# Antibody contacts on a fish chemokine-like protein

A lysine stood out at this binding site, on a strand shared with an arginine and a phenylalanine. It belonged to the target, a chemokine interleukin-8-like domain-containing protein from Percomorphaceae.

Target sequence: MKATVGLLLLLLTVYCWAAGRKSVTPGECCFHFFTGRIPVNNIVSVTKTHSDCLEKGFVVHTAKGKRFCVGHSVTWAQDAFNKEQNSD

Starting antibody Fv: VH: EVQLVESGGGVVQPGRSLRLSCAASGFSLRYFSLHWVRQAPGKGPEWVAVIWSDGSRTHSADSVKGRFTISRDNSFNTLYLQMNSLGPEDTAVYYCARDDVSIDDPLGDAFLDFWGQGTLVTVSS VL: QSVLTQPPSVSGAPGQRVTISCTGSSSNIGAGKYMHWYQQLPGRAPKLLIFDDDYWQSGVPDRFSGSKSGTSASLAITGLQTEDEAYYYCQSSLGSGGEIVFGGGTKVTVL

Co-folded model of the target and the binder:
Amino acid sequence: MKATVGLLLLLLTVYCWAAGRKSVTPGECCFHFFTGRIPVNNIVSVTKTHSDCLEKGFVVHTAKGKRFCVGHSVTWAQDAFNKEQNSD
Amino acid sequence: EVQLVESGGGVVQPGRSLRLSCAASGFSLRYFSLHWVRQAPGKGPEWVAVIWSDGSRTHSADSVKGRFTISRDNSFNTLYLQMNSLGPEDTAVYYCARDDVSIDDPLGDAFLDFWGQGTLVTVSS
Amino acid sequence: QSVLTQPPSVSGAPGQRVTISCTGSSSNIGAGKYMHWYQQLPGRAPKLLIFDDDYWQSGVPDRFSGSKSGTSASLAITGLQTEDEAYYYCQSSLGSGGEIVFGGGTKVTVL
Repeated sequence: MKATVGLLLLLLTVYCWAAGRKSVTPGECCFHFFTGRIPVNNIVSVTKTHSDCLEKGFVVHTAKGKRFCVGHSVTWAQDAFNKEQNSD
Repeated sequence: EVQLVESGGGVVQPGRSLRLSCAASGFSLRYFSLHWVRQAPGKGPEWVAVIWSDGSRTHSADSVKGRFTISRDNSFNTLYLQMNSLGPEDTAVYYCARDDVSIDDPLGDAFLDFWGQGTLVTVSS
Repeated sequence: QSVLTQPPSVSGAPGQRVTISCTGSSSNIGAGKYMHWYQQLPGRAPKLLIFDDDYWQSGVPDRFSGSKSGTSASLAITGLQTEDEAYYYCQSSLGSGGEIVFGGGTKVTVL
């Protein structure tokens, strides 16, 4: 029983690790990036992707209820992120 | 670089079949819903069909329902359109196109952020 | 097509502003759907310009802009240039199952 539970826990941890890399479910990770532009007054919030993600970037939430992945080097997203941090 | 390349177009007689392919490169198809859109000579675009990113669902225009089947092979990074019982009204350039780049499921408000260059299908006797 | 209505043509001189209208119905704009805009140069595939009413696709200059009011949407081109001569299509969704509809298109002519 104890060895069986240990094996199940190990299998579950491997499964969760693999599944997490295929989606935005365990923290927000980005797998494709938006390269367009969004009006500043339509940006509701900007958060960073989780530190464990393969590719770093921002998740931009819009006034229209959509979410876009934007690359970490994109200046308008950096500016929006920094402005949000300073407005607290 | 993102590319979508359609192939399989040609001239066929009415009642025949064709299978179109769309090869993607520079991105993984598995994160996107995909569409076929056609454009008859001198006319605007007409939506044909969509397939969900995981291939679990499809939806087709009434004008092609029962005759055309959209499918995908995410491991081969390719989209397909099987076209049966072709008629003159199906003559058009056929484009594959990638749906909305947003994270959320956009099919309630879809837009086509990238298009292939198209393949011509001509149905004539 | 008949669901989204565009004027067949508009024209302007270089440097001028032109506006392309797109009038919808209760089944698209009246149901809260966003408007998207495509440019099609002769012999080329359509290319996304504006989406979600007023967001820009990559590489689209600021002189293109979108707006929506009521059951109507507009694409504006300011500072009209000769390379802007093309067909322009509006597009929205119909329902929630991935069906989309296009307008009939507007030819922009640069005089």

All structures and binding effects were computed, with none measured experimentally. Antibody residues carry HC (heavy chain) or LC (light chain) and are numbered sequentially along each chain; unprefixed residues are the target's. Each round modified the current lead, initially the starting Fv.

## 1. HC Tyr31Arg + HC Val101Leu

HC Tyr31 rested against Phe31 and His32. HC Val101 touched His32, Phe34 and Phe68, and its backbone hydrogen-bonded to His32. With these replacements, binding would probably be compromised.

HC Arg31 kept both neighbours, but HC Leu101 retained only Phe34, and the HC Asp100 salt bridge to Lys66 disappeared. In these surroundings, the longer leucine may have displaced CDR-H3.

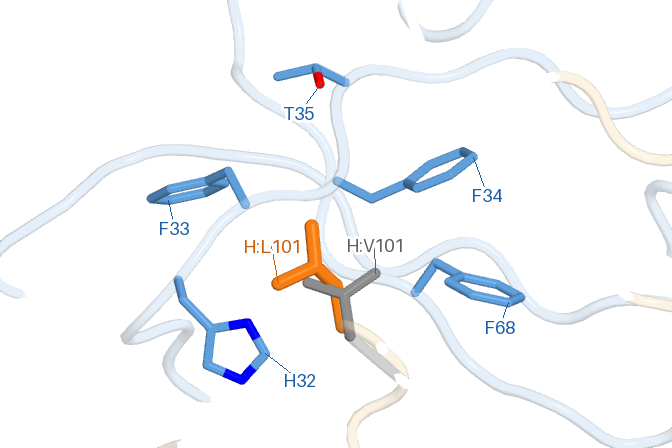
HC Val101Leu near His32, Phe34 and Phe68, with the old side chain gray, the new one orange and target residues blue. Throughout, dashed lines are the polar contacts of just the one model drawn; the discussion ignores those that don't recur across predictions.

## 2. HC Asp100Pro + LC Trp56Met

HC Asp100 formed a salt bridge with Lys66, while LC Trp56 lay against Arg37 and Pro39. The variant was predicted to be strongly affinity-lowering.

Methionine preserved a backbone hydrogen bond to Arg37 but lost the packing. Proline found no steady partner, and neighbouring loop contacts fell away. Both the missing indole and a constrained backbone could have contributed.

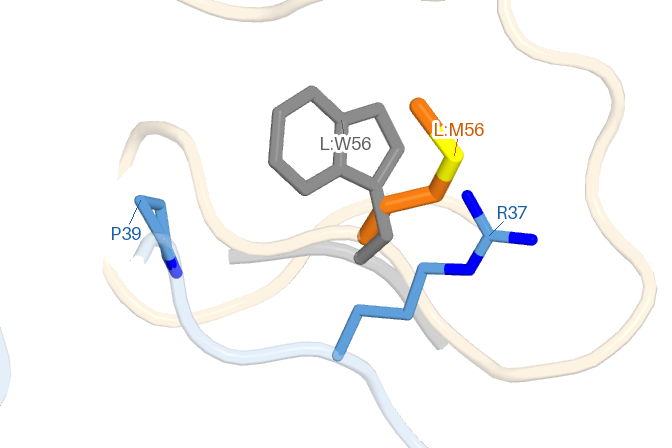
LC Trp56Met beside Arg37 and Pro39.

## 3. LC Asp53Ile + LC Tyr55Leu

LC Asp53 grazed Lys64. LC Tyr55 contacted Ile38, Pro39 and Lys64 and hydrogen-bonded to Asn42 and Thr62. The pair made predicted binding much weaker.

Isoleucine remained peripheral, while leucine touched Ile38, Pro39 and Asn42 without either hydrogen bond. HC Asp100 also lost Lys66. Keeping bulk beside polar groups without bonding to them may have been costly.

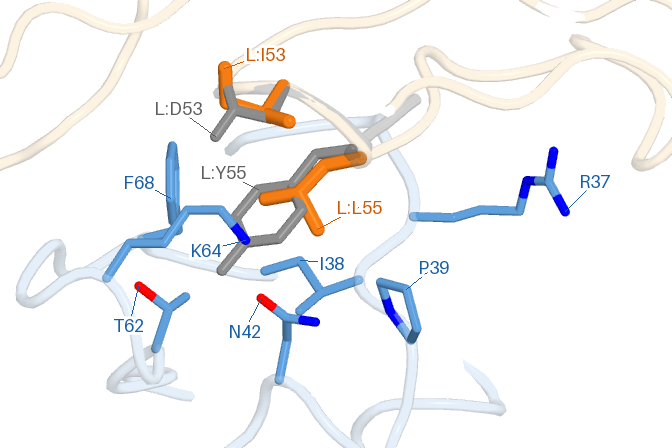
LC Tyr55Leu + LC Asp53Ile with Ile38, Pro39, Asn42, Thr62 and Lys64.

## 4. HC Phe32Leu + LC Tyr34Phe + LC Phe51Tyr + LC Asp54Glu

HC Phe32 touched His32, and LC Phe51 met Phe34 and Phe68. LC Tyr34 bonded to the Lys64 backbone, while LC Asp54 paired with its charge. The computed call was that binding went down.

Much of the packing survived, as did the salt bridge, and LC Tyr51 bonded to the Arg37 backbone. LC Phe34, however, lacked the hydroxyl that had held Lys64, one plausible cost among several changes.

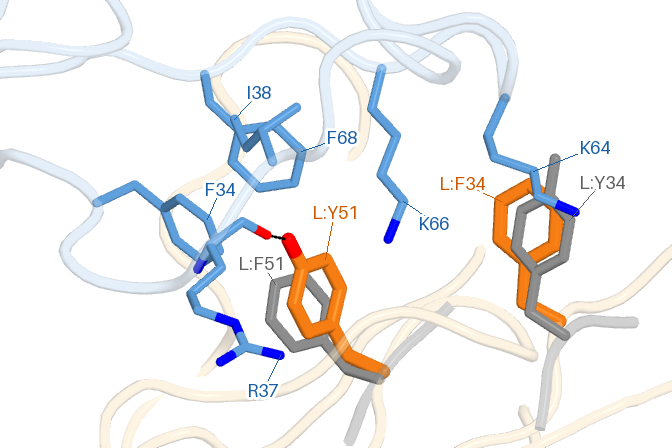
LC Phe51Tyr + LC Tyr34Phe with target Phe34, Arg37, Lys64 and Phe68.

## 5. LC Phe51Glu + LC Asp53Gln

LC Phe51, a framework residue, sat against Phe34 and Phe68; LC Asp53 only brushed Lys64. Once these were replaced, the antibody was expected to bind far more loosely.

The complex could not be modelled confidently. Placing a carboxylate against aromatic rings was a likely penalty.

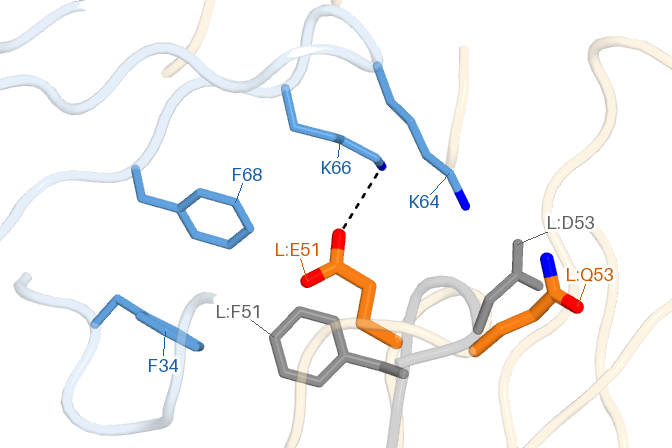
LC Phe51Glu + LC Asp53Gln near Phe34, Lys64, Lys66 and Phe68.

## 6. HC Tyr31Trp + HC Phe32Leu + LC Tyr55Arg + LC Ser58Phe

The HC pair covered Phe31 and His32, LC Tyr55 bonded to Asn42 and Thr62, and LC Ser58 touched Thr35. If these replacements were made, binding would probably be severely compromised.

No reliable arrangement emerged. Arginine near Lys64 might have been repelled, although its effect was not isolated.

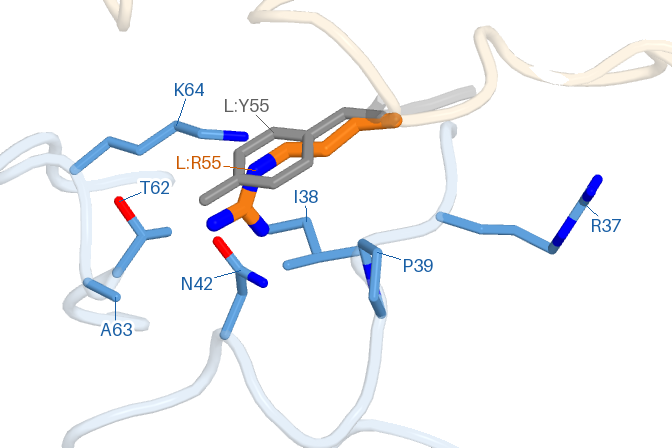
LC Tyr55Arg, laid onto the earlier design's pose, near Pro39, Asn42 and Lys64.

## 7. HC Asp100Val + HC Val101Asn + HC Ser102Thr + HC Leu107Asp

HC Asp100 paired with Lys66, HC Val101 touched His32, Phe34 and Phe68, and HC Ser102 met Phe68. HC Leu107 had no steady partner. The prediction marked this variant as affinity-lowering.

The new residues at most brushed His32, and HC Ile103 lost its backbone bond to Arg67. Polar asparagine may have suited the aromatic patch poorly, letting the loop shift.

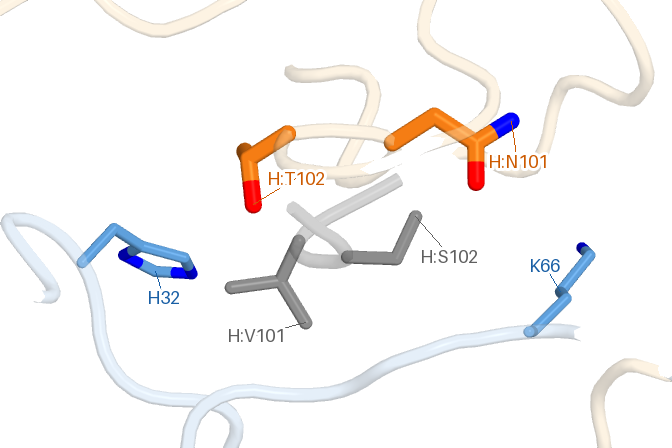
HC Val101Asn + HC Ser102Thr near His32 and Lys66, with the old binder laid onto the new pose.

## 8. HC Asp100Glu + LC Asp54Gly

These aspartates formed salt bridges with Lys66 and Lys64, respectively. Replacing them made modelled binding weaker.

Both bridges vanished, although LC Asp53 picked up Lys64. Glycine just reached Pro39, and glutamate made no lasting contact, suggesting that the same charge on a longer side chain could not reproduce the geometry.

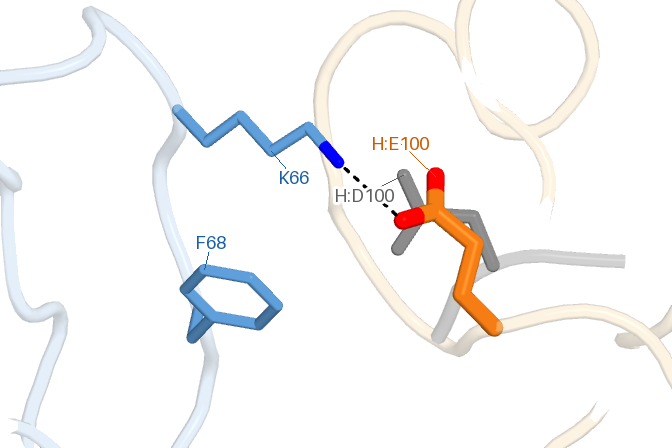
HC Asp100Glu beside Lys66 and Phe68.

## 9. HC Asp100Gly + HC Val101Tyr + HC Asp104Glu + LC Tyr55Arg

HC Asp100 and HC Asp104 held Lys66 and Arg67, HC Val101 met the aromatic patch, and LC Tyr55 bonded to Asn42 and Thr62. The predicted call was that binding fell sharply.

The antibody's placement was too uncertain to read contacts. As in round 6, arginine facing a basic surface was one possible cause.

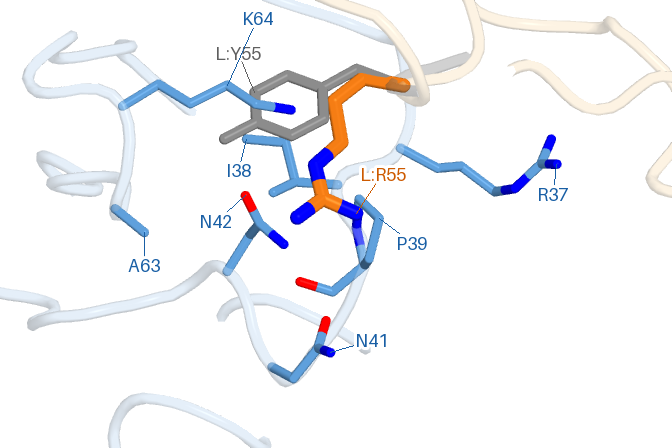
LC Tyr55Arg, laid onto the earlier design's pose, with Arg37, Asn42 and Lys64.

## 10. HC Tyr31Trp + HC Val101Leu + HC Asp109Trp + LC Tyr55Val

HC Tyr31 and HC Val101 both touched His32, HC Asp109 grazed Lys66, and LC Tyr55 lay against Ile38, Pro39 and Asn42. With this set installed, the antibody was predicted to hold the target much more loosely.

No dependable structure resulted, so contacts could not explain the drop.

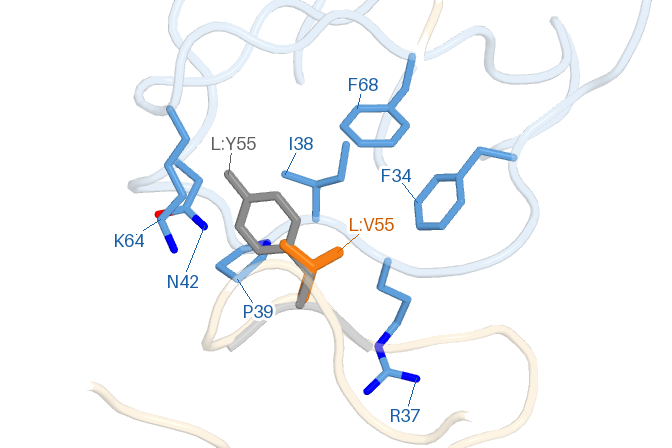
LC Tyr55Val near Ile38, Pro39, Asn42 and Lys64.

## 11. HC Tyr31Phe + LC Asp53Tyr

HC Tyr31 contacted Phe31 and His32, while LC Asp53 lay at the edge of Lys64. Were both replaced, binding would probably suffer.

HC Phe31 kept target Phe31 but lost His32, and LC Tyr53 stayed peripheral. Removing a negative charge near the lysines may have mattered even without close contact.

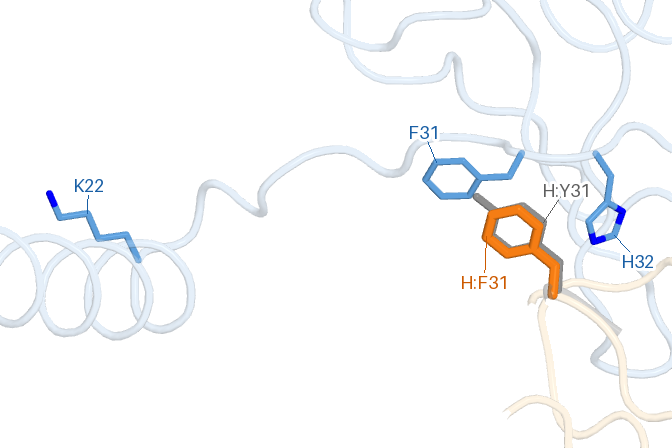
HC Tyr31Phe beside target Lys22, Phe31 and His32.

## 12. HC Gly108Arg + LC Tyr55Gly

HC Gly108 had no stable contact, whereas LC Tyr55 touched Ile38, Pro39, Asn42, Thr62 and Lys64. The variant was predicted to be affinity-enhancing and became the current lead.

HC Arg108 only skimmed Lys66, and LC Gly55 brushed Arg37 and Pro39. Elsewhere, HC Phe111 gained Phe34 and Phe68, and the LC Gly32 backbone bonded to Lys64, while HC Val101 lost contacts. Removing the tyrosine side chain entirely may have let the antibody reseat in a way that larger substitutes did not, though neither replacement was tested alone.

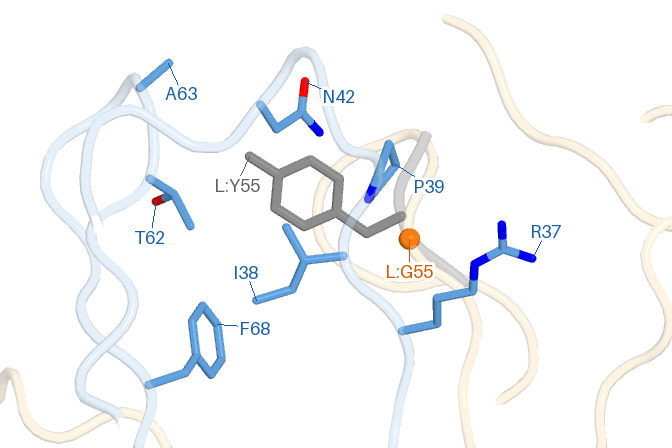
LC Tyr55Gly with Arg37, Pro39, Asn42 and Thr62.

## 13. HC Asp54Ser + HC Val101Gln + HC Ile103Ser + LC Ser58Thr

HC Ile103 nestled against Val59, Arg67 and Cys69, pairing backbones with Arg67. HC Val101 now grazed His32, LC Ser58 touched Thr35, and HC Asp54 had no steady partner. These replacements made predicted binding weaker.

LC Thr58 hydrogen-bonded to Thr35, but HC Gln101 made only glancing contacts, HC Ser103 disengaged, and HC Asp104 lost its Arg67 salt bridge. Losing the hydrophobic anchor probably outweighed the new bonds.

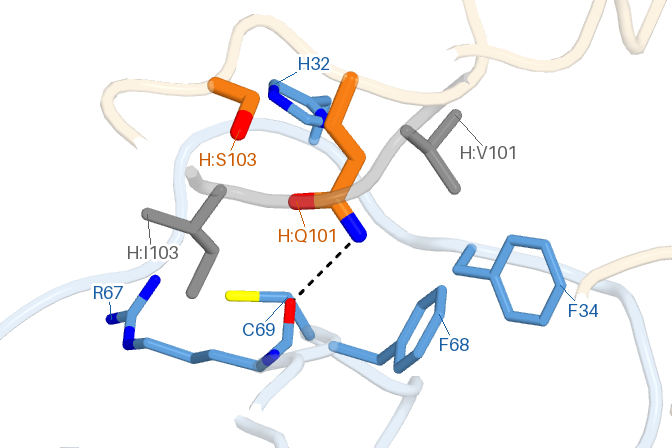
HC Ile103Ser + HC Val101Gln near His32, Arg67 and Cys69, with the old binder laid onto the new pose.

## 14. HC Asp100Val + HC Ser102Val

In the current lead, HC Asp100 no longer had a steady partner, and HC Ser102 merely brushed Lys66 and Arg67. The computed call was that binding went up, and both replacements were kept.

HC Val100 met Phe34, and HC Val102 met Lys66 and Phe68. HC Asp104 paired backbones with Arg67 and HC Asp105 bridged to Lys66, although HC Phe111 lost Phe68. Compact hydrophobic groups apparently suited the aromatic patch. HC Val100 had also appeared in round 7, so any benefit likely depended on its surroundings.

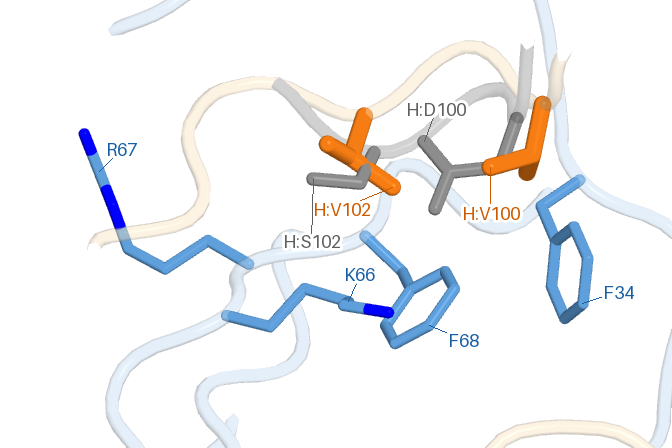
HC Ser102Val + HC Asp100Val with Phe34, Lys66, Arg67 and Phe68.

## 15. HC Val101Leu + HC Ile103Leu + LC Gln57Ala + LC Gly97Thr

HC Val101 touched His32, and HC Ile103 contacted Val59, Arg67 and Cys69. LC Gln57 skimmed Thr35 and Gly36, while LC Gly97 had no lasting contact. Once these replacements were made, the antibody was expected to bind more tightly, and it became the current lead.

Both leucines kept their predecessors' partners, and the LC replacements made little or no contact. HC Asp109 gained a salt bridge to Lys66 as HC Val102 left that lysine. A subtle loop adjustment may have helped, with the remodelled CDR-H3 accommodating HC Leu101 better than in round 1.

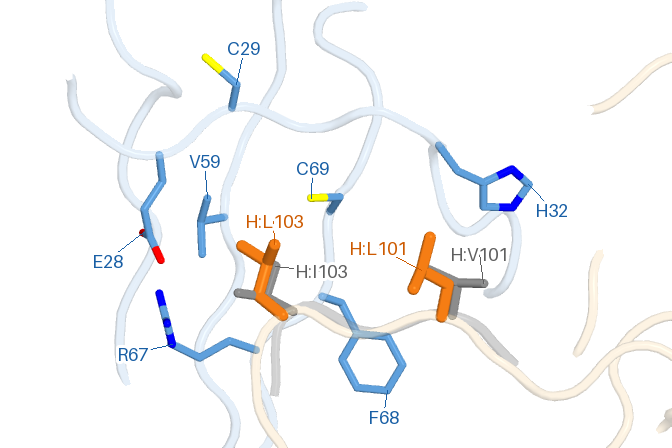
HC Ile103Leu + HC Val101Leu with His32, Val59, Arg67 and Cys69.

## 16. HC Leu29Phe + HC Val102Thr + HC Asp104Glu + LC Tyr34Asp

HC Val102 touched Phe68, HC Asp104 paired backbones with Arg67, and LC Tyr34 lay against Lys64 and Lys66. HC Leu29 had no steady partner. With these replacements, binding would probably be impaired.

HC Glu104 formed a salt bridge with Arg67, and LC Asp34 with both lysines, while HC Phe29 stayed uninvolved. However, HC Thr102 lost Phe68, and HC Leu103 lost its backbone bond. The added charge pairs seemingly could not repay the disrupted packing and backbone pairing.

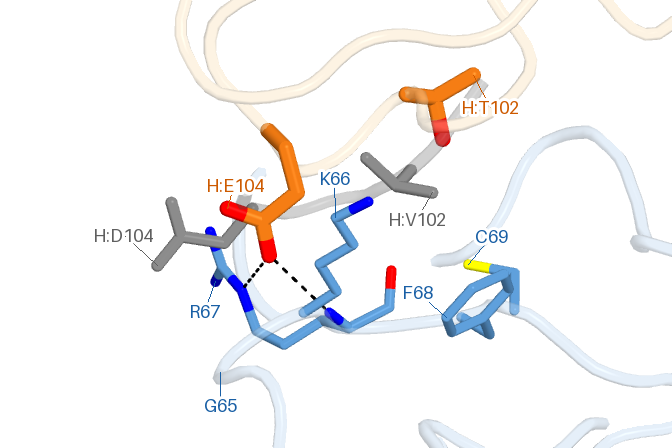
HC Asp104Glu + HC Val102Thr along Lys66, Arg67, Phe68 and Cys69.

## 17. HC Phe111Thr + LC Phe51Tyr

Both phenylalanines touched Phe34, and LC Phe51 also reached Gly36, Arg37, Ile38 and Phe68. The prediction marked the variant as strongly affinity-lowering.

HC Thr111 left Phe34 and only grazed Lys66. LC Tyr51 bonded to the Arg37 backbone, as in round 4, but its packing narrowed to Phe34 and Phe68. Reduced hydrophobic cover was the likely cost.

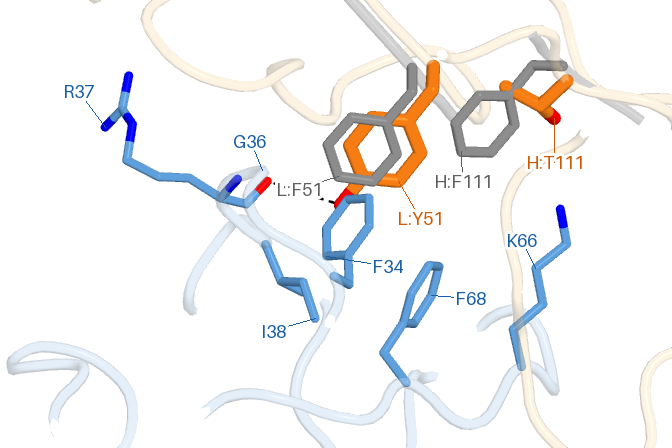
LC Phe51Tyr + HC Phe111Thr with Phe34, Arg37, Lys66 and Phe68.

## The final design and what the target favored

The round 15 lead was best overall, with predicted binding far better than the start. It carried HC Asp100Val + HC Val101Leu + HC Ser102Val + HC Ile103Leu + HC Gly108Arg + LC Tyr55Gly + LC Gln57Ala + LC Gly97Thr.

Final sequence: VH: EVQLVESGGGVVQPGRSLRLSCAASGFSLRYFSLHWVRQAPGKGPEWVAVIWSDGSRTHSADSVKGRFTISRDNSFNTLYLQMNSLGPEDTAVYYCARDVLVLDDPLRDAFLDFWGQGTLVTVSS VL: QSVLTQPPSVSGAPGQRVTISCTGSSSNIGAGKYMHWYQQLPGRAPKLLIFDDDGWASGVPDRFSGSKSGTSASLAITGLQTEDEAYYYCQSSLGSTGEIVFGGGTKVTVL

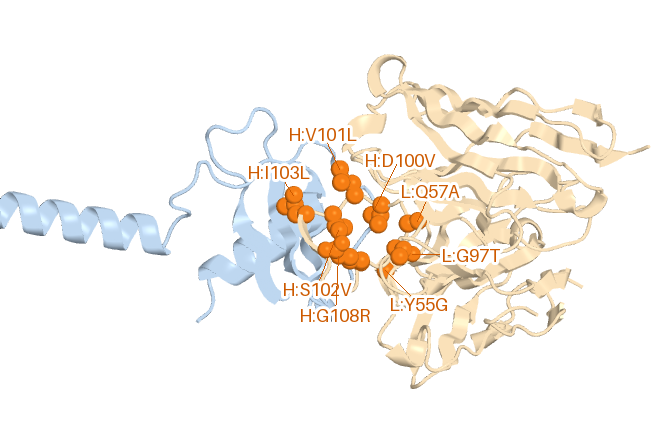
The final complex, with the target pale blue, the binder pale orange and side chains differing from the start as orange spheres.

The predictions favored hydrophobic cover for Phe34 and Phe68, supplied by the rings of LC Phe51 and HC Phe111 and by compact HC Val100 and HC Val102. They also favored leucine or isoleucine at HC 103 against Val59 and Cys69, with the backbones of HC 103 and HC 104 bonded to Arg67. Aromatic LC Trp56 and LC Tyr34 combined packing with hydrogen bonds to Arg37 and Lys64, respectively.

Around this core, the favored design met basic residues with aspartates: HC Asp105, HC Asp109 and LC Asp52 at Lys66, LC Asp53 at Lys64, and LC Asp62 at Arg37. At LC 55, only glycine, alongside HC Arg108, improved on tyrosine.

Because replacements always came in groups, individual preferences remained inferences. The predictions argued against polar replacements in the hydrophobic core, arginine or aliphatic side chains at LC 55, removing LC Asp53, and salt bridges gained at the expense of packing and backbone pairing.